# Redesigning a minibinder for a cupin domain

The target, a Cupin type-2 domain-containing protein: MKTYMETSFGSLEPLLEHEGKLVAELATFHKEGRSHTHDDWEICYVIKGEGIIISGENKHGVKEGSVVLIPPKTGHWMIQSGDKELKILLVYSKNR

The starting minibinder, 82 residues long: LKELIKLLAKMSPDEKKIVKAILKAYLQASPEERKELIEQMKEVFDSNPGMESFGEQMVEKAGEYSFEEFARLIEELLKALQ

Computed backbone of the complex, before any changes:
Amino acid sequence: MKTYMETSFGSLEPLLEHEGKLVAELATFHKEGRSHTHDDWEICYVIKGEGIIISGENKHGVKEGSVVLIPPKTGHWMIQSGDKELKILLVYSKNR
Amino acid sequence: LKELIKLLAKMSPDEKKIVKAILKAYLQASPEERKELIEQMKEVFDSNPGMESFGEQMVEKAGEYSFEEFARLIEELLKALQ
């Protein structure tokens, strides 16, 4: 099982794994994250804070309660706004 | 509805957050995205014993209900999760 990890933008905390694959994790952003891609769909659910989620060419302004869907193999990253940390629940689903 | 709410009540706080995120994602999704979300919701729910029975019922209802009926069901479940 993956464990809590500090990152350049804040932290990642695994919440749920199935058969060695990460299903859900909690991401905390104190500053702008770096662009990533992956093969899974990602559901982003904003728990706390506000900011912007970039997905491909789309730019989503988000706040507590916002949901953004990120398709597989799509470059994405998050931008924290204001003084509060941006906390996002990430749920990963396979593309099948 | 009452059976689904009972299943939600048995879930852990983390499981409830995951379910809430998925249900909200479904309501916001385009028609194209919804078709893929149902398949992926099934995978997530089936992979977690605490959510398996809930997932089976949701897939069954998605096949029986019109979109408006299913969306209304989801809205009621989200109220229960608040």
């Amino acid at each position: 099982m993956k464990t809590y990890m500090e990152t350049s933008f804040g932290s990642l905390e695994p919440l749920l794994e199935h058969e060695g694959k990460l299903v859900a994790e909690l991401a905390t952003f104190h500053k702008e994250g770096r662009s990533h891609t992956h093969d899974d769909w990602e559901i982003c659910y904003v728990i706390k804070g506000e900011g912007i989620i970039i997905s491909g060419e789309n730019k989503h302004g988000v706040k507590e309660g916002s949901v953004v869907l990120i398709p597989p193999k799509t470059g994405h990253w998050m931008i924290q706004s204001g003084d509060k940390e941006l906390k996002i629940l990430l749920v990963y689903s396979k593309n099948r | 509805l009452k059976e689904l709410i009972k299943l939600l009540a048995k879930m852990s706080p983390d499981e409830k957050k995951i379910v809430k995120a998925i249900l909200k994602a479904y309501l916001q999704a385009s028609p194209e995205e919804r078709k893929e979300l149902i398949e992926q919701m099934k995978e997530v729910f089936d992979s977690n014993p605490g959510m398996e029975s809930f997932g089976e019922q949701m897939v069954e209802k998605a096949g029986e209900y019109s979109f408006e009926e299913f969306a209304r069901l989801i809205e009621e479940l989200l109220k229960a999760l608040q």

The site lay mostly on the target's beta strands, where aliphatic side chains (Leu16, Ile43, Val67, Leu69, Val91) were joined by the rings of Trp41 and Tyr45 and by polar His18, Ser93 and Lys94. The binder covered it with helices 2 and 3 and the following loop. All the structures and binding effects described here were computed, and none was measured. Each mutant was made from the best design so far, the incumbent, and compared with it. Changes always came in groups, so no result could be pinned on a single one.

1. E36F and Q40M changed helix 3, where Glu36 rested on the target's Trp41, and Gln40 touched target Trp41, Ser93 and Lys94, hydrogen-bonding to the Lys94 backbone. The prediction was that these changes would improve binding, and both were kept. Phe36 stayed on Trp41, while Met40 reached target Ile43, Val91, Tyr92 and Ser93, and the binder's Glu43 took over the bond to Lys94. Nonpolar side chains probably suited this greasy patch better.

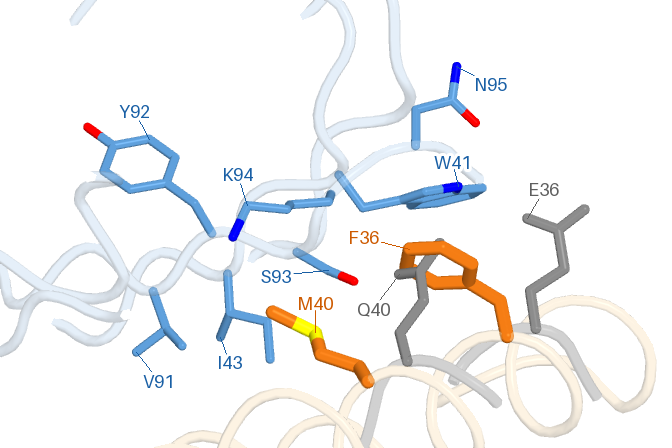
Q40M and E36F near target Trp41, Ile43, Val91 and Ser93, with old side chains gray, new ones orange and target residues blue. Only one of the repeated predictions is pictured each time, with dashes for its possible hydrogen bonds; the discussion ignores those that don't recur across predictions.

2. Q28E, F36R, L37F and S47D spanned both contact helices. Gln28 had hydrogen-bonded to the backbone of target Val67, Phe36 had met target Trp41, Leu37 target Ile43 and Leu69, and Ser47 target His18. With these in place, the binder was predicted to underperform the incumbent badly. Glu28 lost the hydrogen bond, though the other three kept their partners. Glutamate lacks glutamine's amide donor, which may explain part of the drop.

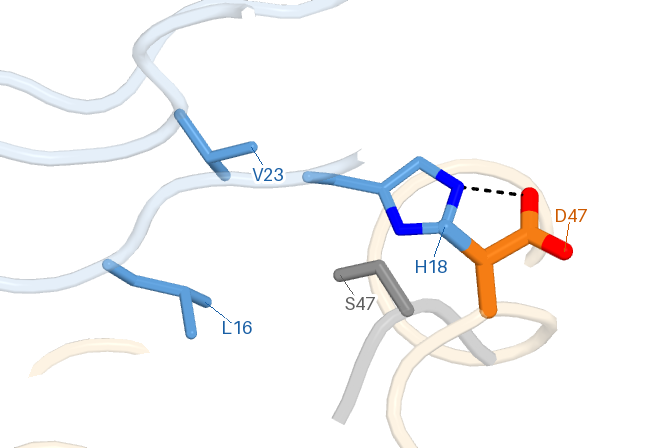
S47D beside target Leu16, His18 and Val23.

3. I18E and N48R replaced Ile18 of helix 2, which nestled among target Leu16, Ala24, Leu89 and Val91, and the loop's Asn48, which touched Leu16. Computed binding came out weaker than for the incumbent. Arg48 still reached Leu16, but Glu18 only grazed its surroundings. Putting a charge among nonpolar side chains probably cost hydration and returned little.

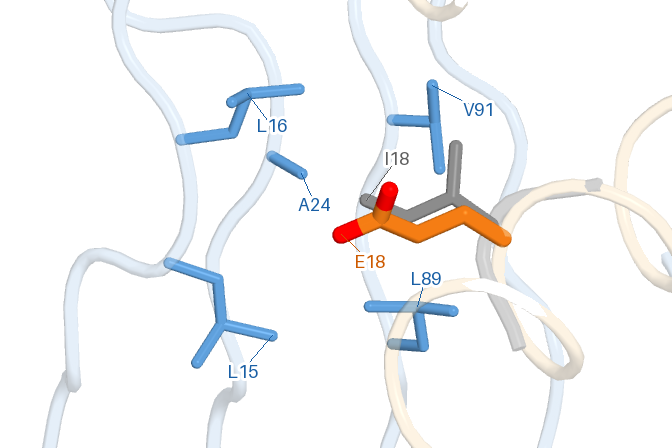
I18E among target Leu15, Leu16, Ala24, Leu89 and Val91.

4. I22V and E43D each removed a carbon. Ile22 in helix 2 had touched target Ile43 and Val91, and Glu43 in helix 3 had hydrogen-bonded to target Ser93 and the Lys94 backbone. The thing to know about this pair was that it strengthened the modelled interaction, and it was carried forward. Val22 stayed on target Ile43, while Asp43 kept both bonds and also settled against Ser93 and Lys94. The binder's Val44 now met target Val91. The shorter side chains may have allowed a closer fit.

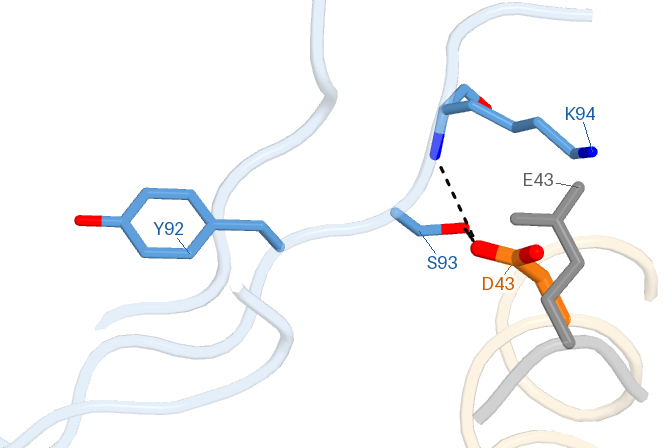
E43D next to target Tyr92, Ser93 and Lys94.

5. V22S and V44G replaced valines that lay against target Ile43 and Val91, respectively. This form was predicted to grip the target far less tightly. Ser22 hardly reached Ile43, and Gly44 only brushed target Val23. Both changes stripped away nonpolar surface, probably leaving the interface underfilled.

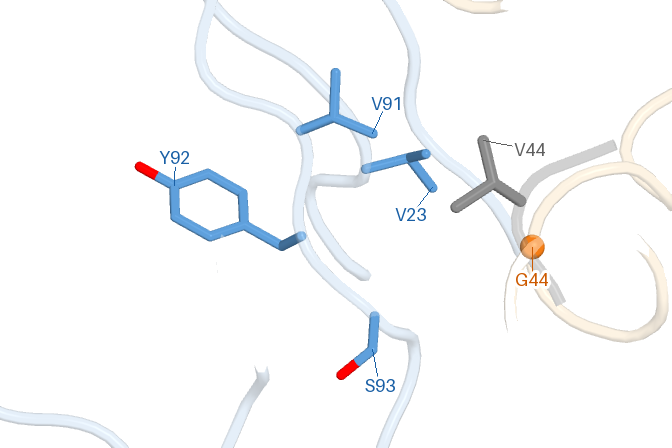
V44G with target Val23, Val91, Tyr92 and Ser93.

6. I18W and F36Y enlarged Ile18, seated on target Leu16, Ala24 and Val91, and Phe36, on target Trp41. Predicted binding strength was far lower than for the incumbent. Tyr36 kept its partner, but Trp18 held only Leu16. The broad indole may not have fitted where isoleucine did, although tyrosine's hydroxyl could also have had a cost.

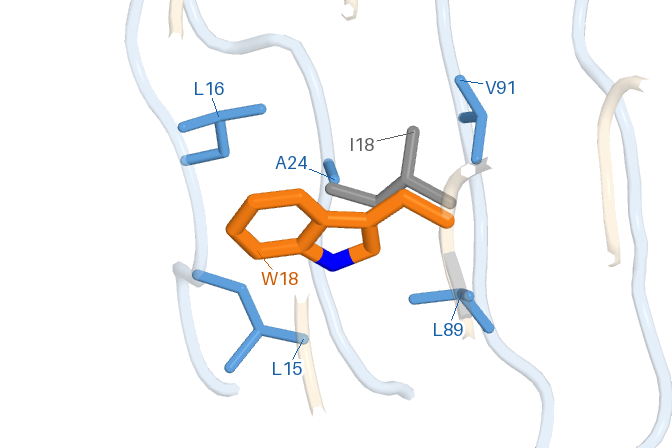
I18W among target Leu15, Leu16, Ala24, Leu89 and Val91.

7. L37W and S47Q fell in helix 3, where Leu37 touched target Leu69, and Ser47 touched target His18 and Val23, with a backbone hydrogen bond to His18. Making them would, by prediction, severely compromise binding. Gln47 kept that bond and traded Val23 for target Lys94, while Trp37 found no lasting partner. Tryptophan was perhaps too bulky for leucine's place.

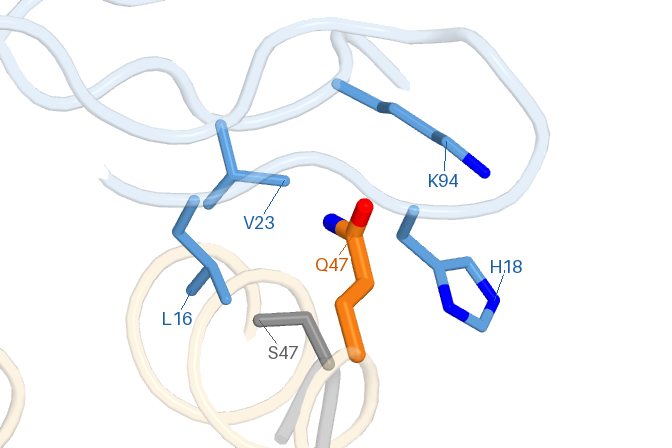
S47Q with target Leu16, His18, Val23 and Lys94.

8. K17P and Q28Y altered helix 2, where Lys17 skimmed target Tyr45, Ile47 and Leu89, and Gln28 bonded to the target's Val67 backbone. With both in place, the modelled binder fell far short of the incumbent. Pro17 skimmed the same residues, and Tyr28 touched Val67 without the hydrogen bond. The binder's Asp14, Ile18 and Val22 also lost contacts, possibly because proline disturbed the helix.

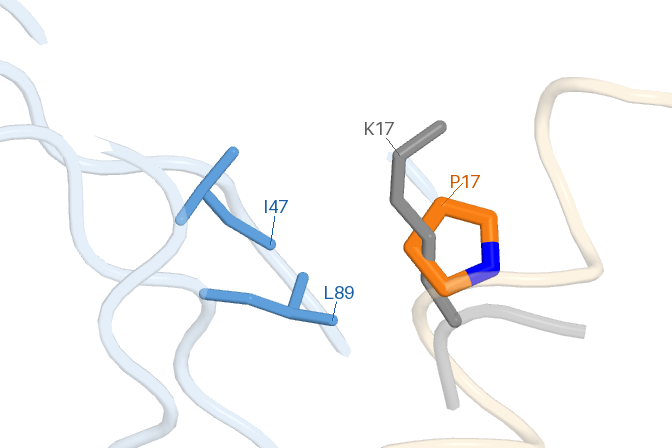
K17P near target Ile47 and Leu89.

9. V22T and S47A changed Val22, on target Ile43, and Ser47, on target His18 and Val23. Binding came out weaker than the incumbent's in the prediction. Thr22 still met Ile43, while Ala47 touched target Leu16 and His18 but lost the backbone hydrogen bond. The binder's Asp43 also lost its bond to target Ser93. Those losses, or threonine's hydroxyl beside a nonpolar partner, could account for the result.

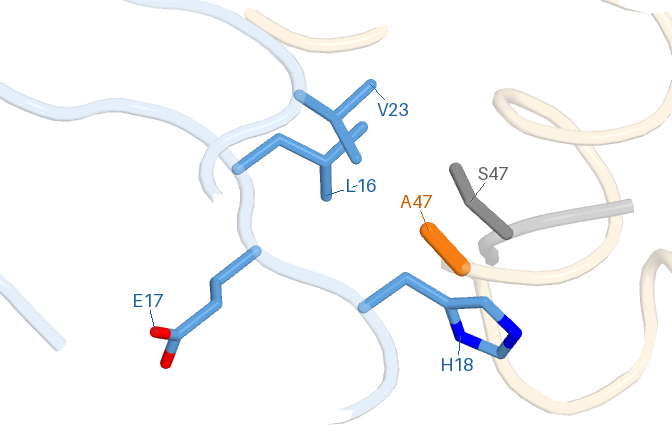
S47A beside target Leu16, Glu17, His18 and Val23.

10. I18Q and K24L replaced two helix 2 residues: Ile18, against target Leu16, Ala24 and Val91, and Lys24, against target Tyr45 and Val67. The upshot was a greatly weakened predicted interaction. Leu24 kept lysine's partners, but Gln18 retained only target Ala24. Even an uncharged polar group seemed a poor match for that patch.

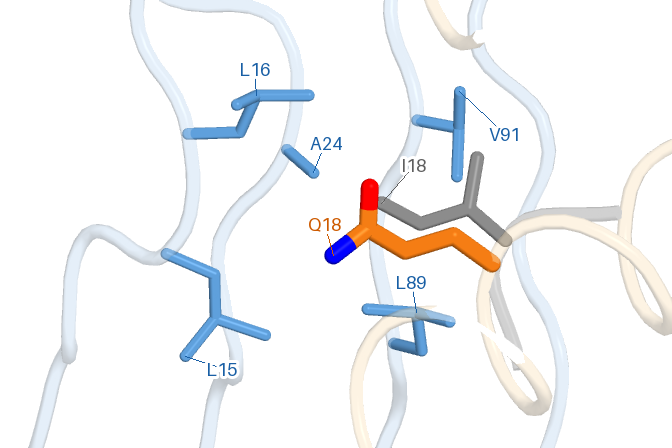
I18Q among target Leu15, Leu16, Ala24, Leu89 and Val91.

11. K2S and D46G changed Lys2 in helix 1, which had no consistent target contact, and Asp46 in helix 3, which just brushed target His18. This form was predicted to grip more tightly, and it became the incumbent. Ser2 likewise had no regular partner, and Gly46 still only brushed His18. The contacts did not explain the gain.

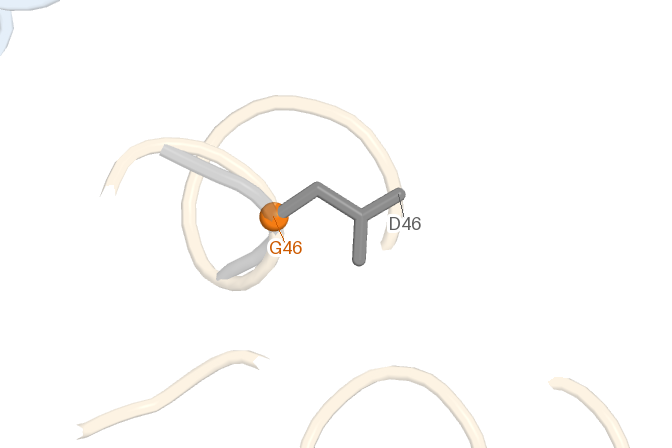
D46G, with no target residue close enough to be drawn.

12. D14F and A21W put aromatic rings on helix 2, where Asp14 had touched target Leu15 and Ala21 had sat against target Tyr45. Expected binding strength was far below the incumbent's. The mutant could not be placed reliably on the target, so its contacts were unknown. One possibility was that Tyr45 left room for only a small residue at binder position 21.

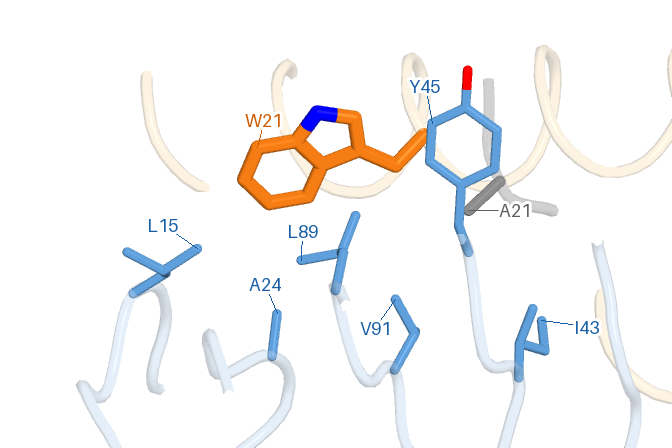
A21W with target residues including Ile43, Tyr45, Leu89 and Val91.

13. Q28I and F36L replaced Gln28, hydrogen-bonded to the target's Val67 backbone, and Phe36, on target Trp41. The calculation suggested that these changes would leave binding heavily compromised. Both new side chains kept their partners, but Ile28 could not make the hydrogen bond. Losing that bond, the aromatic pairing with Trp41, or both was the likely cause.

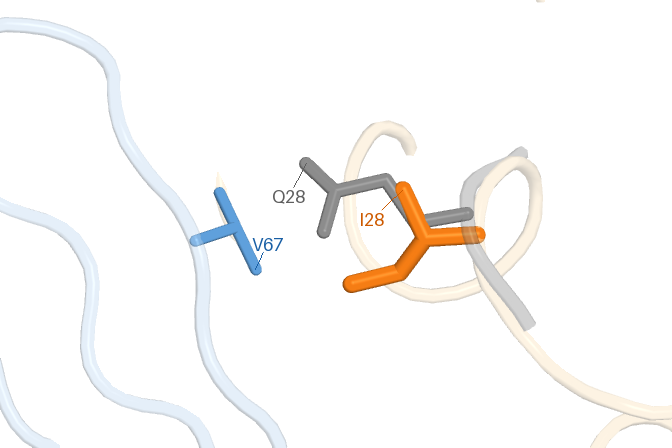
Q28I beside target Val67.

14. L4E, N48S, E60K and E64K came together. Asn48 in the loop had touched target Leu16, while Leu4 in helix 1 and Glu60 and Glu64 in helix 4 had no persistent target contact. With these in place, the binder was predicted to outbind the incumbent, and all four were kept. Ser48 remained on Leu16, and the others gained no partners. The shift in charge might have mattered, but the contacts offered no explanation.

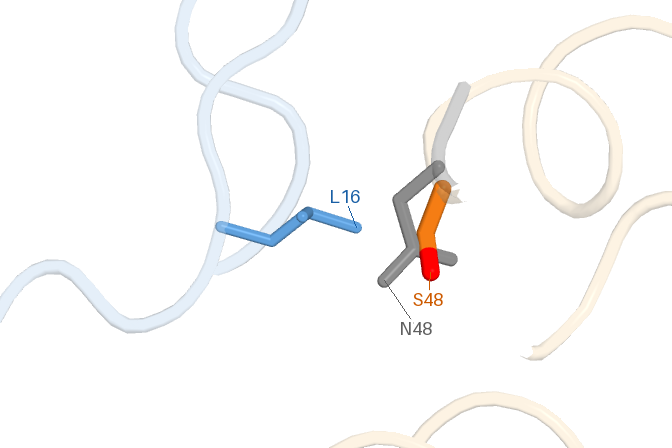
N48S beside target Leu16.

15. V44A and M51E changed Val44, which leaned on target Val91, and Met51 of helix 4, which grazed target Leu16. Modelled binding came out far weaker than for the incumbent. Ala44 lost Val91 and only skimmed target Leu16 and Val23, and Glu51 had no stable contact. As with glycine earlier, a smaller residue at position 44 may have left a gap.

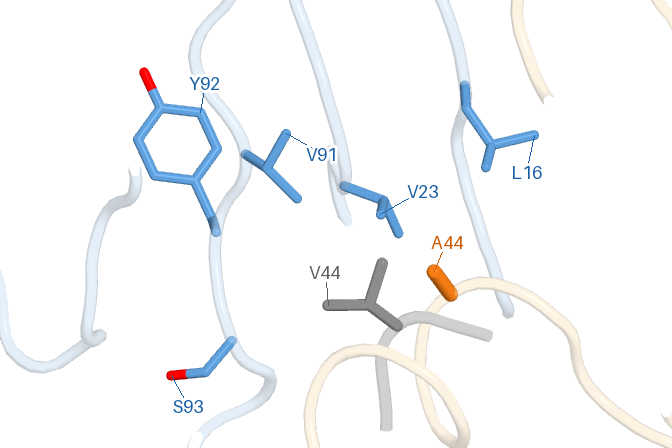
V44A with target Leu16, Val23, Val91, Tyr92 and Ser93.

16. D14H, A21M, Q28L and S48T replaced residues that met target Leu15, Tyr45, Val67 and Leu16, respectively. The main finding was a sharply weakened predicted interaction. No dependable bound arrangement emerged, so there were no contacts to read. Crowding at binder position 21 and removal of the Gln28 amide were both plausible causes.

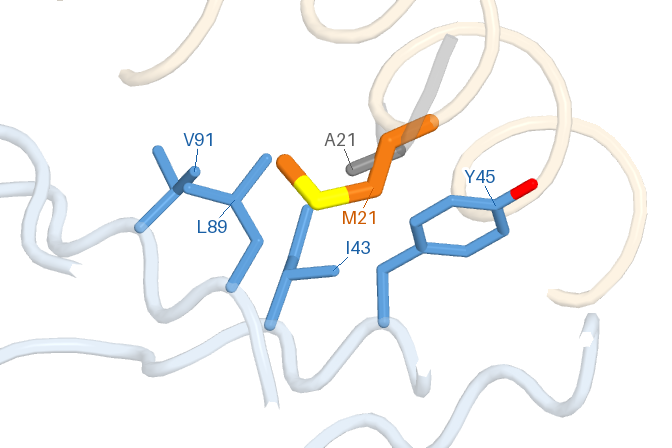
A21M with target Ile43, Tyr45, Leu89 and Val91.

The best design was mutant 14, which carried K2S, L4E, I22V, E36F, Q40M, E43D, D46G, N48S, E60K and E64K. It was predicted to bind far better than the start, with a confidently modelled interface.

Its sequence: LSEEIKLLAKMSPDEKKIVKAVLKAYLQASPEERKFLIEMMKDVFGSSPGMESFGEQMVKKAGKYSFEEFARLIEELLKALQ

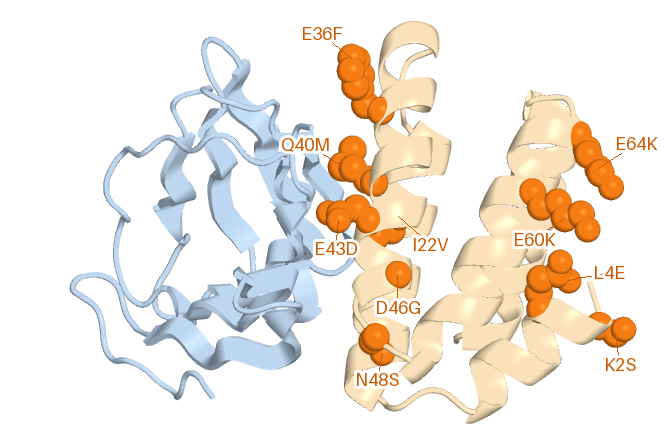
The whole final complex, with the target pale blue, the binder pale orange and side chains that differ from the start as orange spheres.

Against this target, the predictions favored a nonpolar core of closely fitted side chains. On binder helix 2, that meant Ile18 against target Leu16, Ala24 and Val91, a small Ala21 against target Tyr45, and Val22 and Ala25 on target Ile43. On helix 3, it meant aromatic Phe36 on target Trp41, Leu37 on target Leu69, Val44 on target Val91, and flexible Met40 spanning target Trp41, Ile43, Leu69 and Ser93.

Around that core, they favored hydrogen bonds: Gln28's amide to the target's Val67 backbone, Ser47's backbone link with target His18, and a short acidic Asp43 to target Ser93 and Lys94, with a salt bridge to the latter. Judging from the grouped changes, the things to avoid in the binder were polar residues at 18 or 22, extra bulk at 18, 21 or 37, shrinking Val44, proline at 17, and replacing Gln28, Phe36 or Ser47.